The target is an Fe-S metabolism associated domain-containing protein from Verrucomicrobiota.

Target sequence: MNLDTRLQALTDDLAPIDDLQERLSLVVDRARRCPPLPAETRVDAHRVLGCISAVWLTAELRDGRLHFHADADSPLVRGLVVFLADFFNDRPPAEIAASETDPLAALDLLKNLSPTRRNGLTAVRQRIRALALALA

Starting minibinder sequence: MEEAKRAVRELVEKYGDDLENLVGALNDLFAFLRRMINDPENTTPAERREYFAMAVYVELQKDNYRDALMAKLRREGEIQ

This is the structural model for those sequences.
């Protein structure tokens, strides 16, 4: 499923949920199922610069498709970065690099966040593009 | 969740425009909730799920009041 179709499916799934706090809670609660990154992976080389709390992001290429792995120190941020990573997973690097989509913005998940937190999540989105470009 | 919303409202009423103490109190509440999430000896799984939902809500409030505090301090020339 390409990224545009994936976004439309998520948009349709969230459409019945008008309350932004409820949408946010569902996304963050779902991310709790994702296991934490191993301690040896939670190193400065994998830190996303521009985030006030610690965020780690790695990528690996398998069978021509990227697989991102994310973690963070706070429950809110972790939920959002795991969701963001999962949105881009299992796609060719060229598709990810060419995408201008920020699924957090498109799904209205940034609206109630502080400006500082929104800027940090934008930095994570940009890091995903940078990694896709490097591994393309 | 209603407990977290009530707790935050009470802190806001108590501190008002004293943003430094309000942010401190929200940080303390958040730290408590995180400790409960990570304390399986003294909590049930259902309680930890509720504490997790509460921690997410409090973190959102904390972030917004922290940004308000930093904006106030910049306007008053106390930070860059």
């Amino acid at each position: 499923m390409n990224l545009d179709t994936r976004l439309q499916a998520l948009t349709d799934d969230l459409a019945p949920i008008d309350d932004l706090q409820e949408r946010l809670s569902l996304v963050v609660d779902r991310a709790r199922r994702c296991p934490p990154l191993p301690a040896e992976t939670r190193v400065d080389a994998h830190r996303v610069l521009g985030c006030i709390s610690a965020v780690w992001l790695t990528a690996e290429l398998r069978d021509g498709r990227l697989h991102f792995h994310a973690d963070a120190d706070s429950p809110l941020v972790r939920g959002l970065v795991v969701f963001l990573a999962d949105f881009f997973n299992d796609r060719p690097p060229a598709e990810i690099a060419a995408s201008e989509t920020d699924p957090l913005a498109a799904l209205d998940l940034l609206k109630n966040l502080s400006p500082t937190r929104r800027n940090g999540l934008t930095a994570v989105r940009q890091r995903i593009r940078a990694l896709a470009l490097a591994l393309a | 969740m209603e407990e977290a919303k009530r707790a935050v409202r009470e802190l806001v009423e108590k501190y008002g425009d004293d943003l430094e103490n309000l942010v401190g109190a929200l940080n303390d509440l958040f730290a408590f909730l995180r400790r409960m999430i990570n304390d399986p000896e003294n909590t049930t799984p259902a309680e930890r799920r509720e504490y997790f939902a509460m921690a997410v809500y409090v973190e959102l409030q904390k972030d917004n009041y922290r940004d308000a505090l930093m904006a106030k301090l910049r306007r008053e020339g106390e930070i860059q």

Every structure and outcome below is a model's prediction, not an experimental result.

## Mutant 1: Phe30→Leu, Phe52→Gln

Binder Phe30, in helix 2, rested on target Pro75, while Phe52, in helix 3, covered target Val28, Arg32 and Pro75. With both swapped, the predicted interaction lost strength against the starting design. The mutant had no reliable placement. Lost aromatic packing may explain this, though neither swap can be singled out.

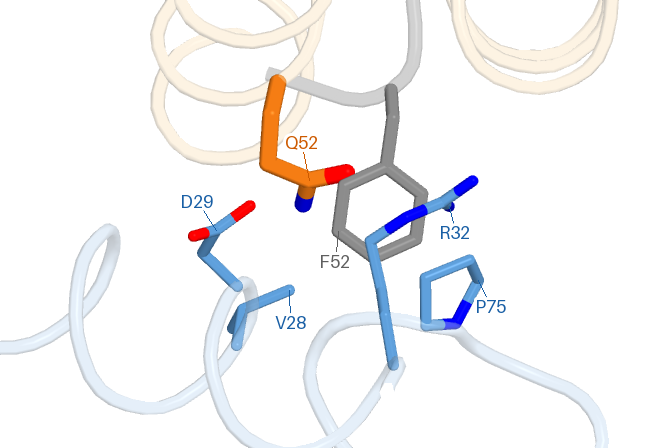
Phe52→Gln, with the old side chain gray, the new one orange, and target Val28, Asp29, Arg32 and Pro75 blue. Each close-up shows one of several predicted models, with close polar atoms joined by dashes; only those that persist from model to model count as bonds in the text.

## Mutant 2: Arg49→Gln, Asp67→Leu

In binder helix 3, Arg49 grazed target Arg32, while Asp67 hydrogen-bonded to target Ser114 and Thr116 and touched Pro115. This mutant was predicted to bind far more loosely, and its position was uncertain. Leucine cannot make aspartate's hydrogen bonds, which probably contributed.

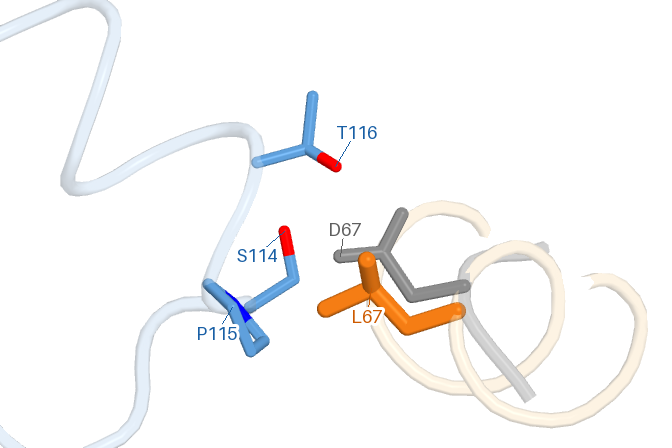
Asp67→Leu, overlaid on the earlier pose, beside target Ser114, Pro115 and Thr116.

## Mutant 3: Glu59→Arg

Binder Glu59, in helix 3, hydrogen-bonded to target Ser74 and the Leu76 backbone and formed a salt bridge with Arg117. On this prediction, arginine would make binding much weaker. No dependable complex emerged, plausibly because a positive charge now faced target Arg117.

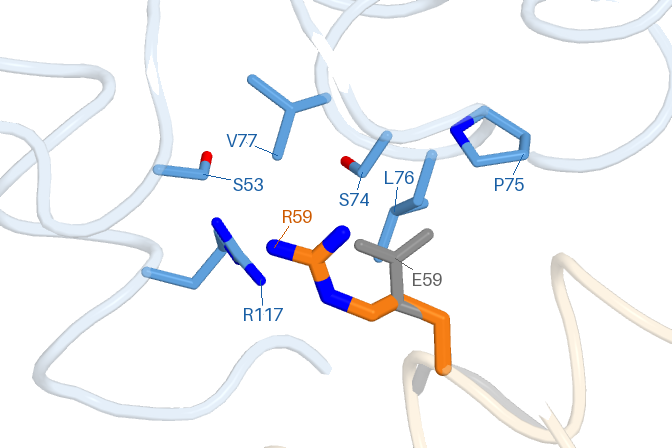
Glu59→Arg, overlaid on the earlier pose, beside target Ser74, Leu76 and Arg117.

## Mutant 4: Ile37→Ala

Binder Ile37, in helix 2, had no consistent contact with the target. With alanine, the modelled interaction gained greatly in strength, and this became the working design. Ala37 made no lasting contact either, although binder Glu59 now touched target Pro75. The contacts do not explain so large a gain.

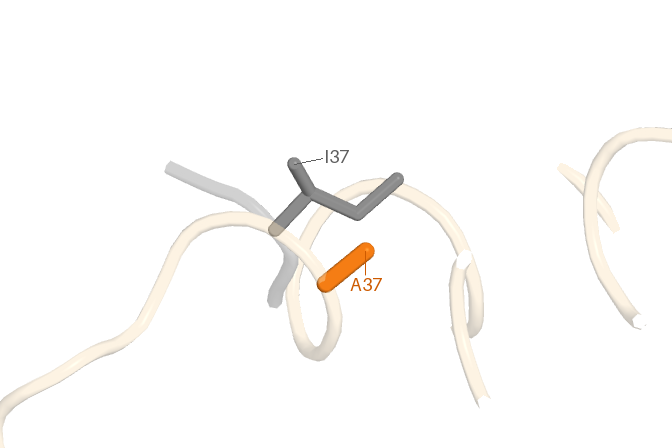
Ile37→Ala, with no target residue near enough to draw.

## Mutant 5: Leu60→Lys, Arg66→Lys

In binder helix 3, Leu60 lay against target Leu76, Asn112 and Leu113, and Arg66 brushed target Ile52. The mutant was predicted to bind far more loosely than the working design, with no clear placement. A charge among the target's leucines is a likely cause, though the swaps were not separated.

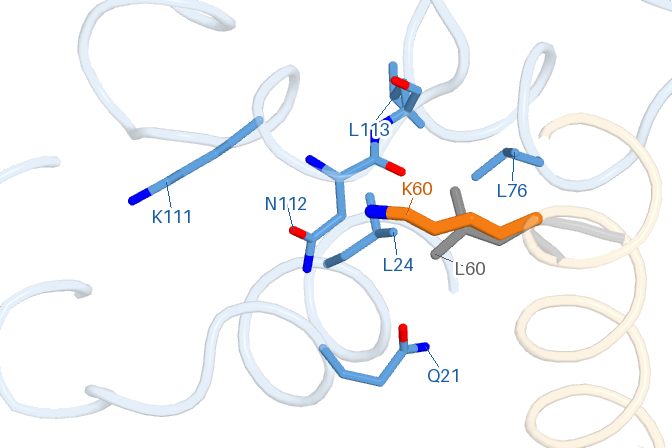
Leu60→Lys, overlaid on the earlier pose, beside target Leu76, Asn112 and Leu113.

## Mutant 6: Asp63→Ser

Binder Asp63, in helix 3, sat against target Arg117 in a salt bridge. Serine was expected to make binding much weaker. The model could not place this mutant confidently, perhaps because a small neutral side chain cannot replace the charge pairing.

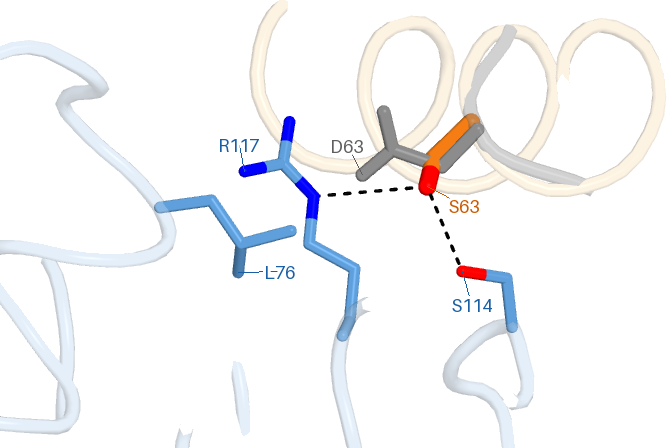
Asp63→Ser beside target Leu76, Ser114 and Arg117.

## Mutant 7: Glu59→Val, Asn64→Gln

Binder Glu59 engaged target Ser74, Pro75, Leu76 and Arg117. Further along helix 3, Asn64 hydrogen-bonded to the target's Asn112 backbone and touched Ser114. The computed interaction lost much of its strength, leaving no trustworthy pose. Losing the carboxylate could account for that, so the effect of Gln64 remains unknown.

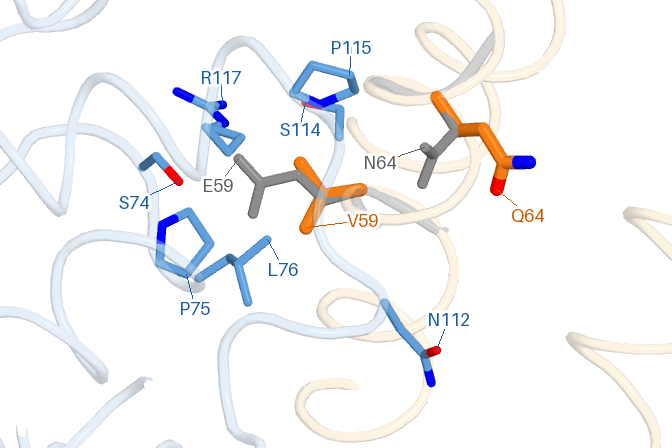
Glu59→Val and Asn64→Gln, overlaid on the earlier pose, beside target Ser74, Asn112, Ser114 and Arg117.

## Mutant 8: Leu60→Val

Binder Leu60 contacted target Leu76, Asn112 and Leu113. With valine, the binder was predicted to hold the target more tightly, and the swap joined the working design. Val60 kept only the contact with target Leu76. A smaller hydrophobic group may fit more comfortably, though the contacts alone do not show why.

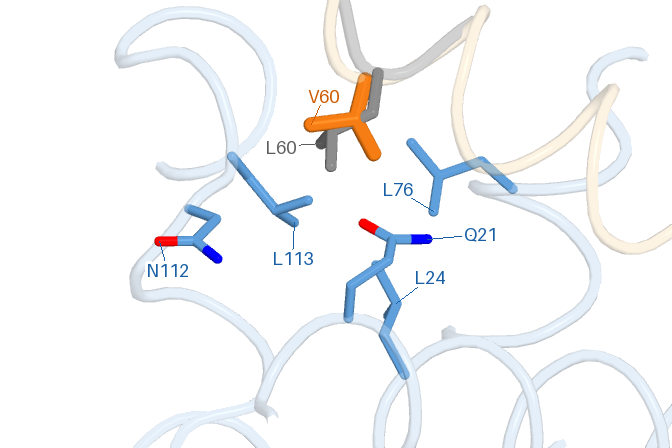
Leu60→Val beside target Leu76, Asn112 and Leu113.

## Mutant 9: Asp67→Gly

Binder Asp67 touched target Ser114 and Pro115 and hydrogen-bonded to Thr116's side chain and backbone. On this prediction, glycine would make binding much weaker. Gly67 made no persistent contact. Like leucine earlier, it offered no polar side chain, suggesting that those hydrogen bonds mattered.

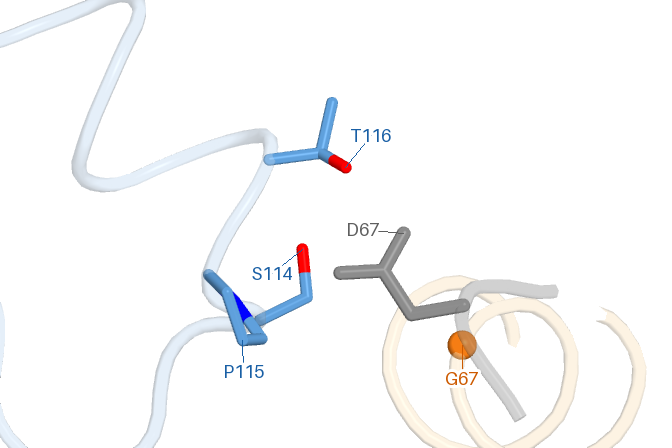
Asp67→Gly beside target Ser114, Pro115 and Thr116.

## Mutant 10: Phe52→Lys, Glu59→Tyr

Binder Phe52 covered target Val28, Asp29, Arg32 and Pro75, while Glu59 bonded to target Ser74, Leu76 and Arg117. The predicted interaction fell far below the working design's in strength. No convincing arrangement was found, plausibly because a packing surface and a charged anchor went together.

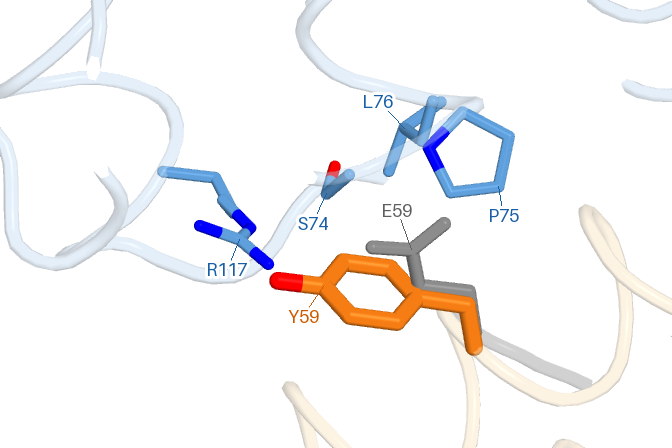
Glu59→Tyr, overlaid on the earlier pose, beside target Ser74, Pro75, Leu76 and Arg117.

## Mutant 11: Glu59→Leu

Besides its polar bonds, binder Glu59 leaned on target Pro75 and Leu76. The leucine mutant was predicted to bind far more loosely, and its pose was unresolved. Hydrophobic bulk apparently could not stand in for the carboxylate, consistent with the arginine, valine and tyrosine mutants.

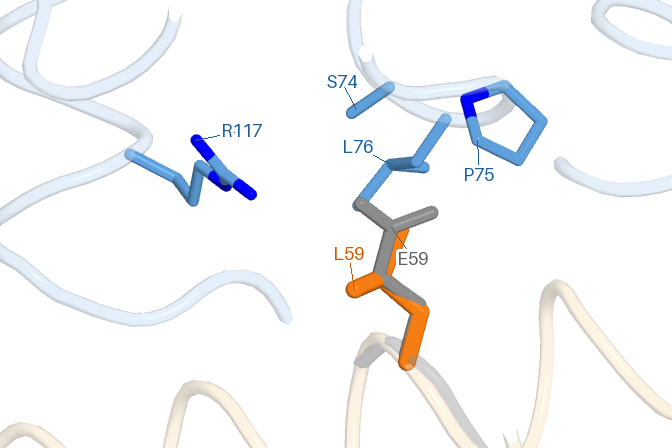
Glu59→Leu, overlaid on the earlier pose, beside target Ser74, Pro75, Leu76 and Arg117.

## Mutant 12: Arg48→Asp, Val56→Met

In binder helix 3, Arg48 skimmed target Arg32, and Val56 just reached target Gln21, Val28 and Leu76. The swaps left predicted binding about the same and were not kept. Asp48 formed a salt bridge with target Arg32, and Met56 settled against target Val28, Pro75 and Leu76. Binder Phe52 lost touch with target Pro75, possibly offsetting these gains.

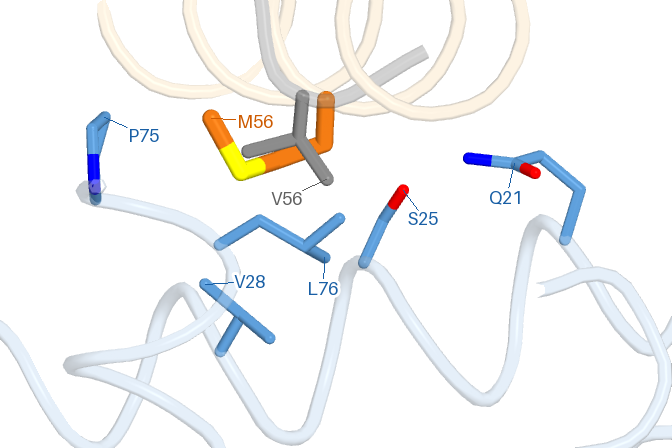
Val56→Met beside target Val28, Pro75 and Leu76.

## Mutant 13: Arg34→Met, Val56→Ile

Binder Arg34, in helix 2, hydrogen-bonded to the target's Asp73 backbone and touched Pro75, while binder Val56 made only glancing contacts. The modelled interaction gained strength, and both swaps entered the working design. Met34 lost the hydrogen bond but stayed on target Pro75, and Ile56 nestled against target Leu24, Val28, Pro75 and Leu76. Fuller hydrophobic packing probably helped, although neither swap was tested alone.

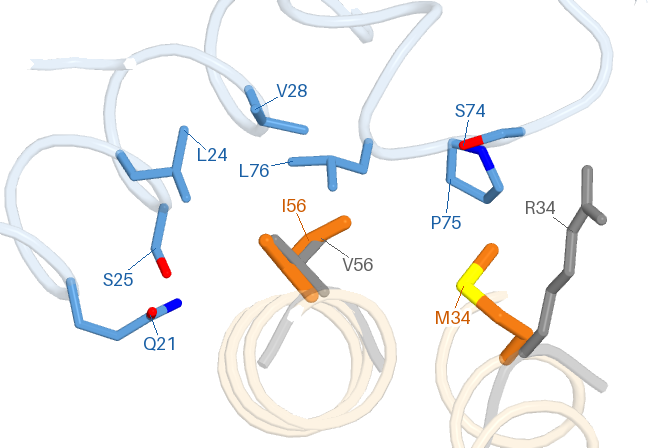
Val56→Ile and Arg34→Met beside target Leu24, Val28, Pro75 and Leu76.

## Mutant 14: Asn38→Gly, Ala53→Lys

Binder Asn38, in helix 2, hydrogen-bonded to target Arg32, and Ala53, in helix 3, grazed target Ser25. The mutant was predicted to bind much like the working design and was set aside. Gly38 lost the bond, while Lys53 reached target Ser25 and Asp29, so the changes may have cancelled.

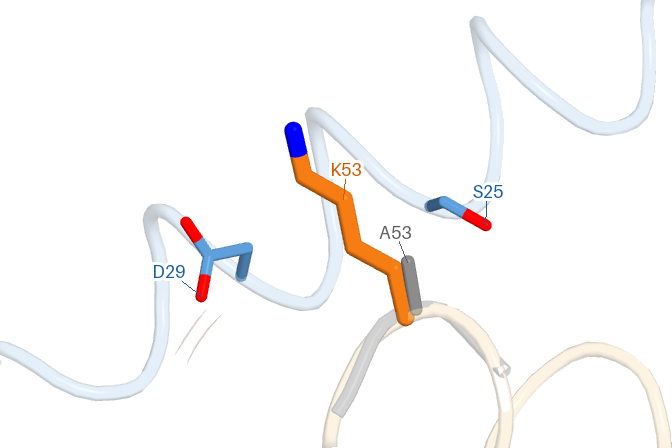
Ala53→Lys beside target Ser25 and Asp29.

## Mutant 15: Asp63→Gln

Binder Asp63 paired with the charge of target Arg117. On this prediction, glutamine would make binding much weaker. Gln63 still touched and hydrogen-bonded to that arginine, but the salt bridge was gone, as was the one from binder Glu59. Together with the serine result, this suggests the position needs a negative charge.

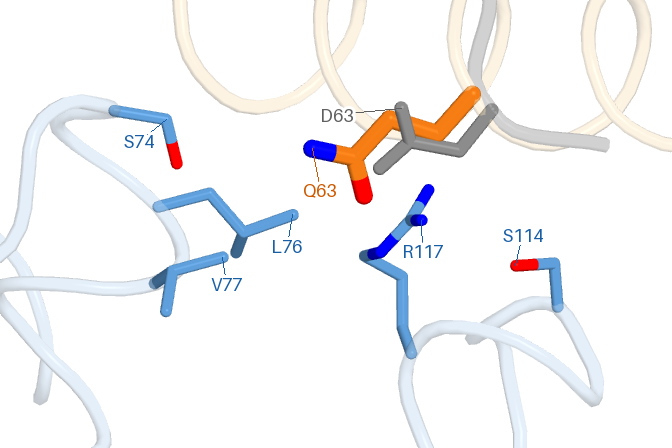
Asp63→Gln beside target Leu76, Ser114 and Arg117.

## Mutant 16: Phe52→Lys

Binder Phe52 spanned target Val28, Asp29, Arg32 and Pro75. With lysine, the computed interaction lost strength. Lys52 merely brushed target Pro75, while target Arg32 lost its bond to binder Asn38 and sat near the like charge of binder Arg49. A flexible cation seems a poor substitute for the broad ring.

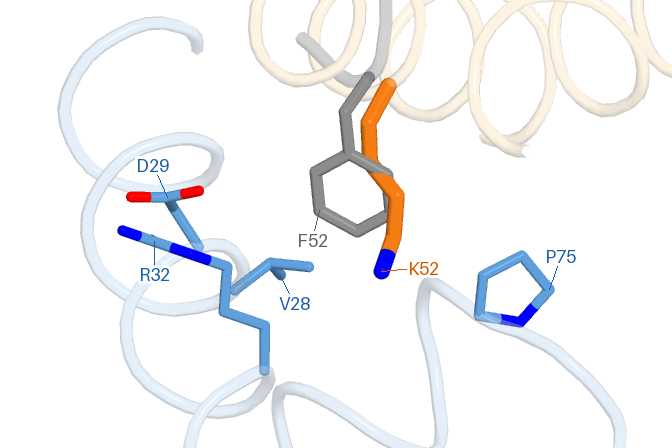
Phe52→Lys beside target Val28, Asp29, Arg32 and Pro75.

## Mutant 17: Phe52→Leu, Ile56→Val

Binder Phe52 and Ile56 shared the surface around target Val28 and Pro75. With both shortened, the mutant was predicted to bind more loosely. Neither new side chain reached target Pro75, and Val56 also lost target Leu76, suggesting that the pair left this patch underfilled.

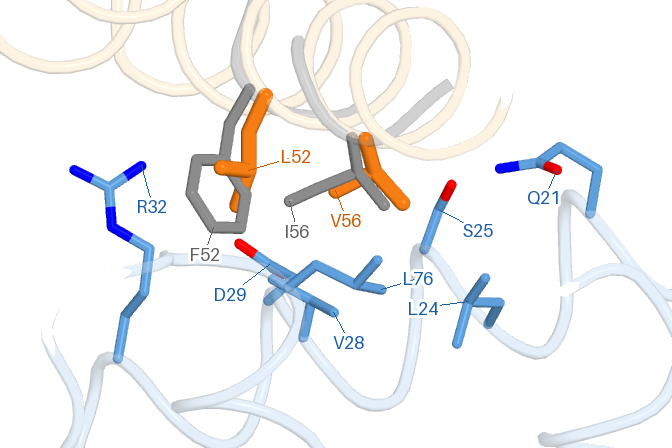
Ile56→Val and Phe52→Leu beside target Leu24, Val28, Arg32 and Leu76.

## Mutant 18: Ala53→Ser

Binder Ala53 lightly touched target Ser25. Serine made essentially no difference to predicted binding and was not kept. Its contact was just as slight, which, like the lysine mutant, points to a tolerant position.

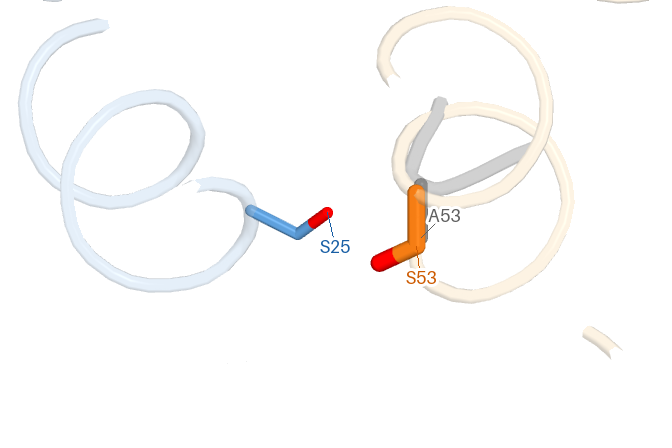
Ala53→Ser beside target Ser25.

## The final design and what the target wants

The best design was mutant 13, carrying Arg34→Met, Ile37→Ala, Val56→Ile and Leu60→Val. Its interface was modelled confidently, and its predicted binding was far stronger than the starting design's.

Final sequence: MEEAKRAVRELVEKYGDDLENLVGALNDLFAFLMRMANDPENTTPAERREYFAMAIYVEVQKDNYRDALMAKLRREGEIQ

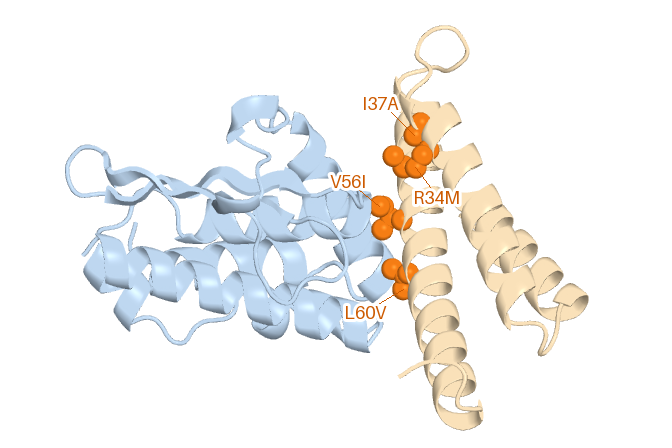
The final complex, with the target pale blue, the binder pale orange and side chains that differ from the start as orange spheres.

The predictions favor a binder whose helix 3 presents acidic side chains next to a hydrophobic patch. Glu59 and Asp63 pair with target Arg117, Glu59 also bonds to target Ser74 and the Leu76 backbone, and Asp67 bonds to target Thr116. Every mutant lacking one of these acids fared far worse, even with a polar replacement.

Over target Leu24, Val28, Pro75 and Leu76, the predictions favor an aromatic ring at binder position 52, isoleucine at 56 together with methionine at 34, and a compact valine at 60. They also strongly prefer alanine to isoleucine at 37, for reasons the contacts leave open, while position 53 appears permissive. They argue against neutralizing or reversing the acids, shrinking positions 52 and 56 together, and placing lysine at 52 or, less certainly, at 60.